Mutations in a minibinder against bacterial oligoribonuclease

Target, oligoribonuclease: MRGEILWLDMEMTGLEPDVDRPLEVAAVATDWNFKTVAEFCAGIAQPAEVISPLLDANPFYKKFPKNKRSLLELCALARPLAEVERQLLDFAAAHFDTGQPLLLAGNSVHQDRRFIRQYFPRLERLLHYRMLDVSAWKVVFESKYGLKFAKKETHRAVDDIQESIAELKFYLKQVKTGKPVASPES

Starting binder, 66 residues: MMSDFRLFLRLLFQPGIRSKEEITRQVEEFFAEVEETLSPEEVAELKEMIREFAEESGIEFEVLKS

A model of the two together, with the target as the first chain:
Amino acid sequence: MRGEILWLDMEMTGLEPDVDRPLEVAAVATDWNFKTVAEFCAGIAQPAEVISPLLDANPFYKKFPKNKRSLLELCALARPLAEVERQLLDFAAAHFDTGQPLLLAGNSVHQDRRFIRQYFPRLERLLHYRMLDVSAWKVVFESKYGLKFAKKETHRAVDDIQESIAELKFYLKQVKTGKPVASPES
Amino acid sequence: MMSDFRLFLRLLFQPGIRSKEEITRQVEEFFAEVEETLSPEEVAELKEMIREFAEESGIEFEVLKS
């Protein structure tokens, strides 16, 4: 089965790719029926000297300094960034027609794309310029219709992506299509 | 808070990175550090989170024994 939508989610130290670093990436390939074709997940190695001051900005790590030390050790031993990108490219080649631009999807996935551009530039070259951002649907359905999706608590990164897929499916169930209406004349 | 614990556990349990002995040590050290500052409800929530990772790994953790 061939993938048509590349769902992706990253965990980062913060929101600014110029200073912040990705720590984990997950990806799910689906078709347009939102059937899962394949899943991928990896932690990402980062240098302790770069990450340590970034973690200090998080009150959690000020409160739990032994946990900070443990996280730094895990990041130093995780899969190197270049290898994670190689594996993402292999995932794309195995499950998509890479002769066509890949449609990136997720929640607020514009933010993830900023990090892809900075840290996974070879993956970025495969992506379509448009994105399927579930957050745009969330804004419309919450603000205009008062409808909220009840997101389940999950523990795995790929399960967070599956909840984003379920959220889009929830919004799509609210939409009915009728006979096409012609675009206004220009 | 719980999202920070979850990320730590996800990274710790990544396949092929650490031995079962090292994972055990780090979970026990982690729990010992946080236990005194968490409410009983937060401790229960953290134990449940650890239990879910434990089931997938096949590791028995001392902190989950009553």

All structures and binding outcomes here were predicted from computed models of the interface, and none was measured.

1. The first mutant combined R6M and F30W. Binder Arg6 had formed a salt bridge with target Glu153, hydrogen-bonded to the Thr154 backbone and touched His155, while binder Phe30 lay against target Asn67. The pair weakened predicted binding and was dropped. Met6 kept only the His155 contact; Trp30 added target Phe60, but binder Phe5 lost Phe60 and Phe64. Either the missing polar bonds or the larger ring could have been responsible.

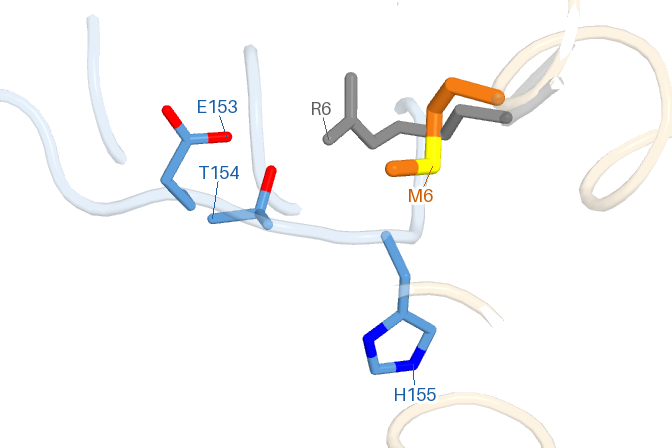
R6M beside target Glu153, Thr154 and His155, with the old side chain gray, the new one orange and target residues blue. Here and below, any dashes link polar atoms that lie close in one sampled model; the text goes by what most predictions agree on, which may be fewer bonds.

2. L12I and F53Y changed binder residues that rested on target Leu74 and His155, respectively. The predicted effect was strongly unfavorable, and the starting design stayed. Ile12 still met Leu74, and Tyr53 gained target Arg156 and a hydrogen bond to the His155 backbone. Small losses elsewhere did not clearly explain so large a decline.

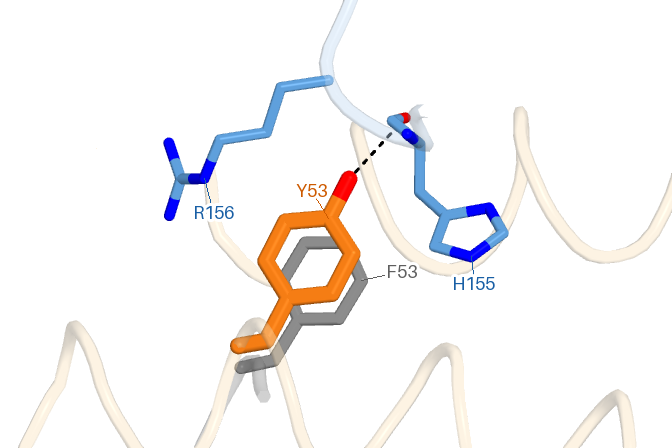
F53Y with target His155 and Arg156.

3. L11M came with F30L. Binder Leu11, in helix 1, had only grazed target Leu23, Glu24, Gly43, Leu71 and Leu74; Phe30, in helix 2, had touched target Asn67. These mutations enhanced predicted affinity, and the mutant became the best design so far. Met11 settled against target Gly43, Leu71, Leu74 and Cys75, while Leu30 hardly reached Asn67. The longer, flexible methionine probably filled a largely nonpolar pocket better, although it was not tested alone.

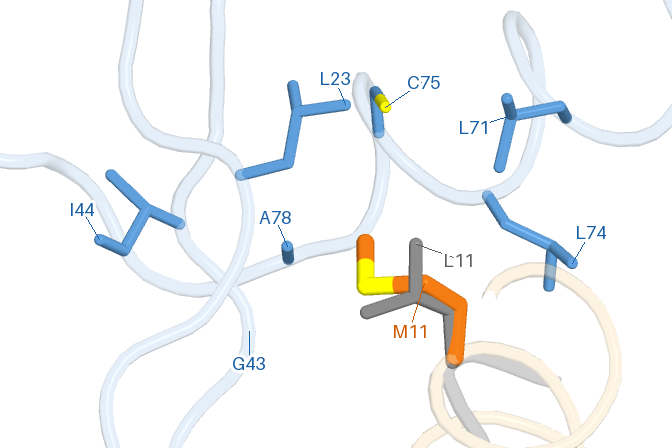
L11M among target Leu23, Gly43, Ile44, Leu71, Leu74, Cys75 and Ala78.

4. L12A and Q26L replaced binder Leu12, which contacted target Leu74, and Gln26, which skimmed target Ser70 and Leu74. Modelled binding weakened, so neither was kept. Ala12 still reached Leu74 and Leu26 remained marginal. Binder Arg18 lost its salt bridge to target Glu73 and Ile17 lost target Leu77, so the cost may have come through the adjoining binder loop.

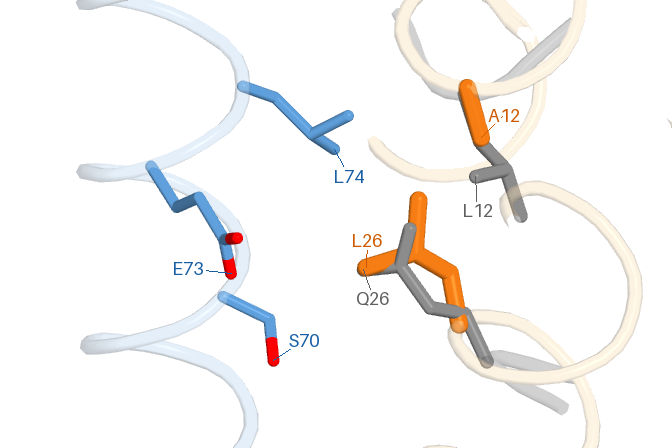
Q26L and L12A near target Ser70, Glu73 and Leu74.

5. D4E was paired with L30N. Binder Asp4 had hydrogen-bonded to target Asn58 and touched Phe60, whereas Leu30 had little contact with target Asn67. The effect on predicted binding was favorable, making this the best design so far. Glu4 kept the hydrogen bond and lay along Asn58, Phe60 and Tyr61. Asn30 bonded to target Ser70 and, through its own backbone, to Asn67. Extra reach at position 4 and a polar group facing polar partners at position 30 could both have helped.

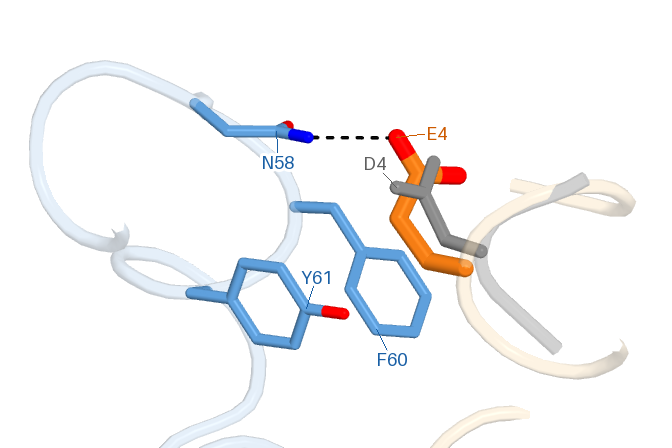
D4E with target Asn58, Phe60 and Tyr61.

6. E33Q and E45Y removed two binder acids. Glu33 had touched target Phe64 and Lys66 and hydrogen-bonded to the Lys66 and Asn67 backbones and the Asn67 side chain; Glu45 had sat near the like-charged target Glu153. The mutations reduced predicted affinity and were discarded. Tyr45 bonded to Glu153 and touched target His155, but Gln33 lost the bond to the Asn67 side chain. Losing the negative charge beside Lys66 may have outweighed any relief of repulsion.

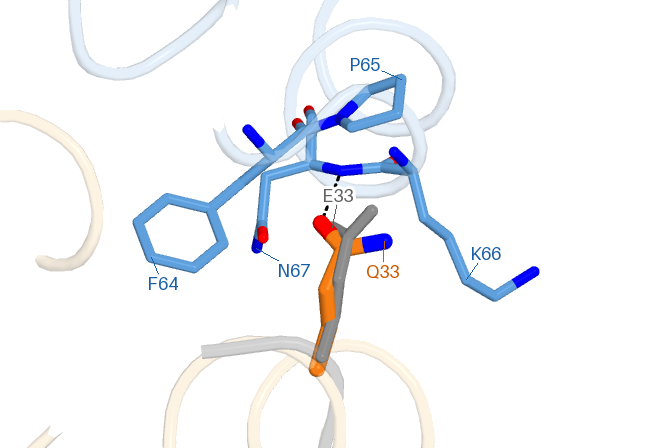
E33Q with target Phe64, Pro65, Lys66 and Asn67.

7. L12F and E52R altered binder Leu12, next to target Leu74, and Glu52, which only brushed target His155 and Arg156. Together they weakened computed binding and were not retained. Phe12 touched only Leu74, despite its size. Arg52 met His155 and bonded to the target Glu153 backbone, but binder Arg6 and Arg10 lost their hydrogen bonds to His155. This mutant could not separate a bulky ring's effect from that rearrangement.

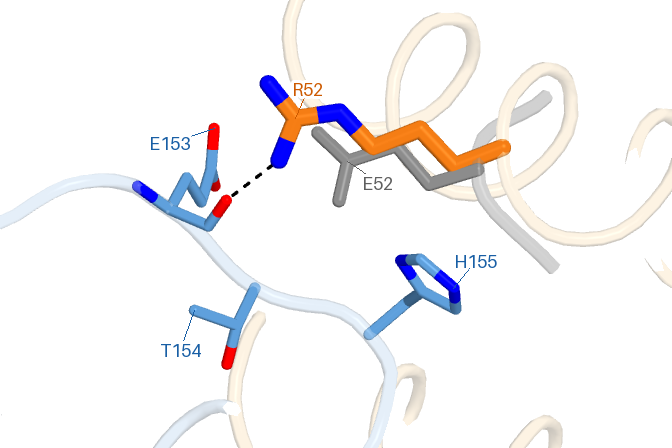
E52R with target Glu153, Thr154 and His155.

8. R10Q was combined with E33L. Binder Arg10 had formed salt bridges with target Glu11, Glu24 and Asp160, touched Arg156 and Ala157, and bonded to the His155 backbone. Binder Glu33 had bonded to target Lys66 and Asn67. The predicted effect was strongly unfavorable, and the mutant was dropped. Gln10 kept the backbone bond but had no charge for the acids, and Leu33 touched Lys66 and Asn67 without bonding. Two polar networks were stripped at once, and both probably mattered.

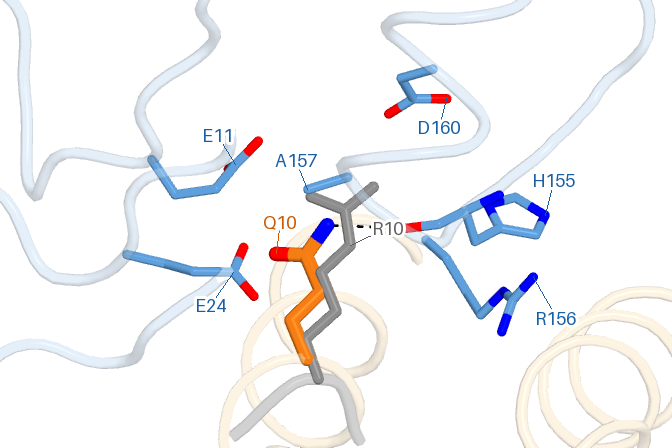
R10Q among target Glu11, Glu24, His155, Arg156, Ala157 and Asp160.

9. R10K and M11Y changed binder Arg10, at the target's acidic cluster, and Met11, against target Gly43, Leu74 and Cys75. Predicted affinity fell sharply, so both were discarded. Tyr11 made wider contacts, including hydrogen bonds to the target Leu23 and Ile44 backbones, but Lys10 paired only with Glu24. Lysine's single amino group likely could not span the acids as arginine had, though tyrosine may also have crowded its pocket.

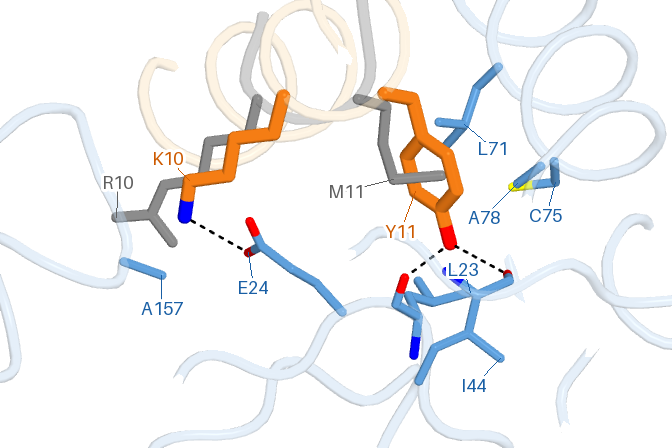
M11Y and R10K with target Leu23, Glu24, Ile44, Leu71, Cys75, Ala78 and Ala157.

10. Q14L accompanied E52N. Binder Gln14, in a loop, had touched target Ala42 and bonded to the Gly43 backbone; Glu52 had been at the fringe of target His155 and Arg156. Modelled binding stayed about the same, and the best design so far stood. Leu14 scarcely reached the target, while Asn52 rested on His155. The Gln14 bond was either dispensable or offset by gains elsewhere.

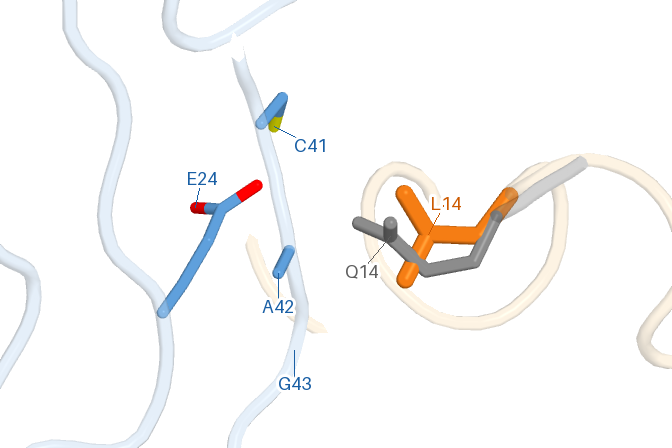
Q14L near target Glu24, Cys41, Ala42 and Gly43.

11. E4L and R6T replaced binder Glu4, hydrogen-bonded to target Asn58, and Arg6, then hydrogen-bonded to target His155. The effect on predicted binding was strongly unfavorable, and neither was kept. Leu4 still lay along target Asn58, Phe60 and Tyr61, and Thr6 still touched His155, but both bonds were gone. Surface contact alone apparently did not make up for them.

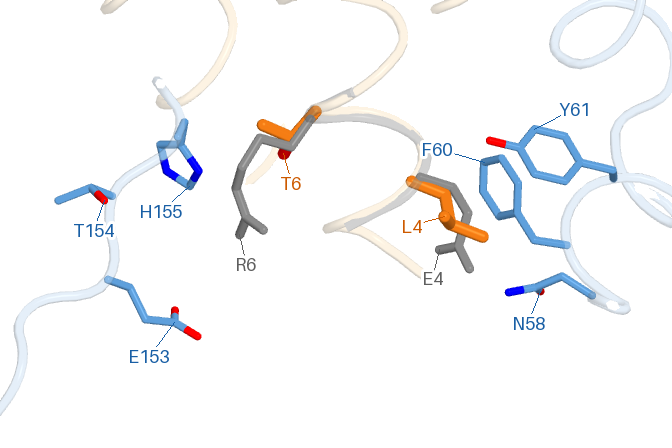
E4L and R6T with target Asn58, Phe60, Tyr61, Glu153, Thr154 and His155.

12. M1V and E52K changed the binder's terminal Met1, against target Phe60, and Glu52, loosely beside target His155 and Arg156. They were roughly neutral for predicted affinity and were not adopted. Val1 kept Phe60 and Lys52 touched His155. Binder Arg6 traded its His155 bond for target Glu153 and the Thr154 backbone, perhaps an even exchange.

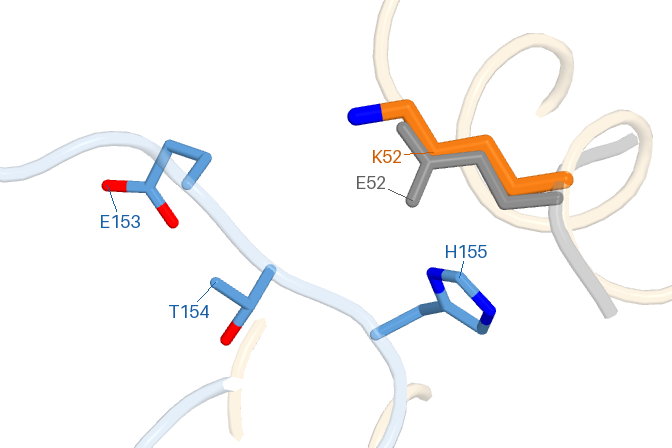
E52K with target Glu153, Thr154 and His155.

13. L7M was joined by E56I. Binder Leu7 had contacted target Glu11 and Leu71, and Glu56 had formed a salt bridge with target Arg156. Computed binding was little changed, and the best design so far remained. Met7 exchanged Leu71 for target Leu23, and Ile56 touched Arg156 without the charge pairing. That salt bridge seemed inessential, unless the methionine compensated for it.

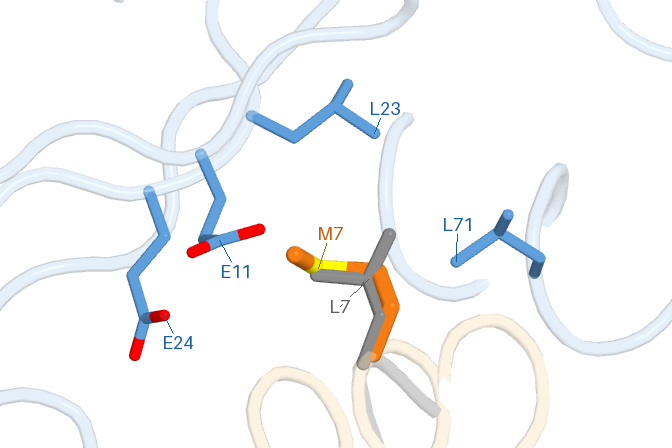
L7M among target Glu11, Leu23, Glu24 and Leu71.

14. N30K and V34L enlarged two residues in binder helix 2. Asn30 had bonded to target Asn67 and Ser70, and Val34 had sat against target Phe60 and Phe64. The predicted effect was strongly unfavorable, and both were dropped. Lys30 still bonded to Asn67 and Ser70, and Leu34 met both rings, so the contacts explained little. Crowding, or a positive charge near target Lys66, might have contributed.

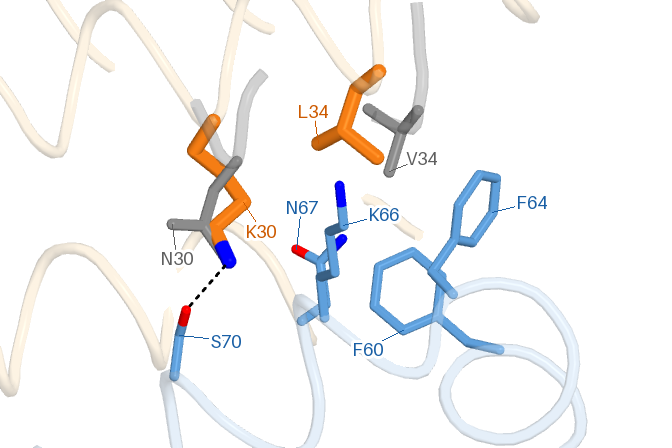
N30K and V34L with target Phe60, Phe64, Lys66, Asn67 and Ser70.

15. E4L and R10K were tried together, replacing binder Glu4, bonded to target Asn58, and Arg10, bridging target Glu11, Glu24 and Asp160. They greatly reduced predicted affinity and were not kept. Leu4 again lacked the hydrogen bond. Lys10 paired with Glu11 and Asp160 but lost Glu24 and the target's His155 to Ala157 stretch. As in mutant 9, lysine covered only part of arginine's network, though neither mutation was isolated.

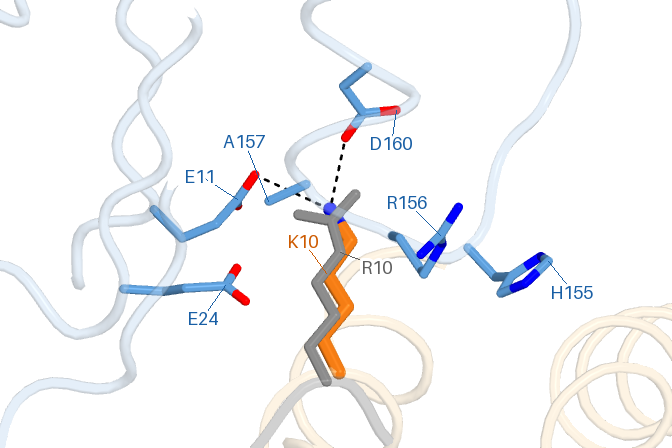
R10K among target Glu11, Glu24, His155, Arg156, Ala157 and Asp160.

16. L12A and E52R were combined, changing binder Leu12, against target Leu74, and Glu52, at the edge of target His155 and Arg156. The pair strengthened predicted binding and became the best design so far. Ala12 kept Leu74 and Arg52 rested on His155. Binder Arg6 left His155 for target Glu153 and the Thr154 backbone, while Arg10 lost its salt bridge to target Glu11. Mutant 7 differed only in having Phe12, so alanine suited that position better than phenylalanine alongside Arg52. Both mutations had appeared in poorer mutants, suggesting that their value depended on the accompanying residues.

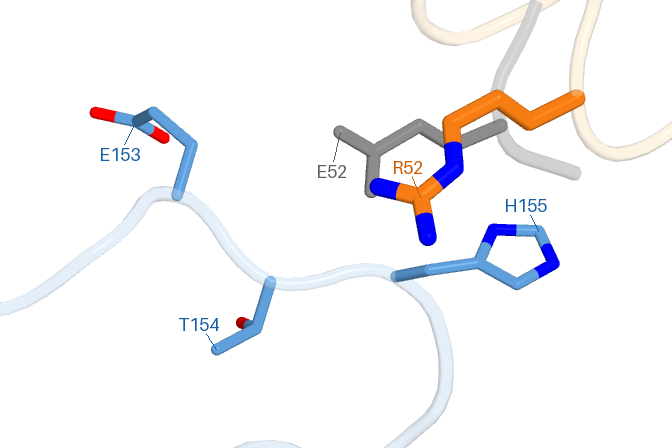
E52R with target Glu153, Thr154 and His155.

Mutant 16 was the best overall, carrying D4E, L11M, L12A, F30N (by way of leucine) and E52R. Its interface was modelled with confidence, and its predicted binding was far better than that of the starting design.

Final binder: MMSEFRLFLRMAFQPGIRSKEEITRQVEENFAEVEETLSPEEVAELKEMIRRFAEESGIEFEVLKS

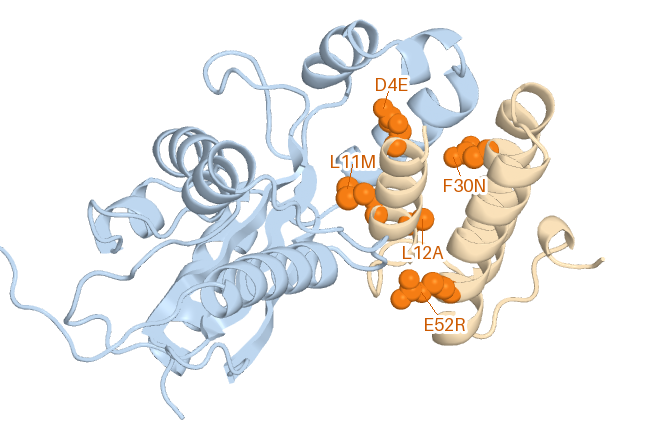
The final complex, with the target pale blue, the binder pale orange and side chains that differ from the start as orange spheres.

Although mutations always came in pairs, the predictions favored a consistent pattern. In binder helix 1, they favored Arg10 at the target's acidic cluster of Glu11, Glu24 and Asp160, and Arg6 beside target Glu153 to His155. Binder position 4 suited a glutamate that could bond to target Asn58 while reaching Phe60 and Tyr61. Position 11 suited a flexible hydrophobic side chain, methionine, against target Gly43, Leu74 and Cys75, with a small residue at position 12.

In binder helix 2, the predictions favored a compact polar Asn30 and an acidic Glu33 facing target Lys66, Asn67 and Ser70, with Val34 against Phe60 and Phe64. Binder positions 1, 7, 14, 52 and 56 appeared more tolerant, and the best design placed Arg52 against target His155.

The predictions disfavored every mutant that replaced binder Arg6, Arg10 or Glu33, even with lysine at position 10, and both that put leucine at position 4. Mutants with larger side chains at positions 12, 30, 34 or 53, or tyrosine at 11, also fared worse, and new contacts did not rescue mutants that had lost established polar bonds.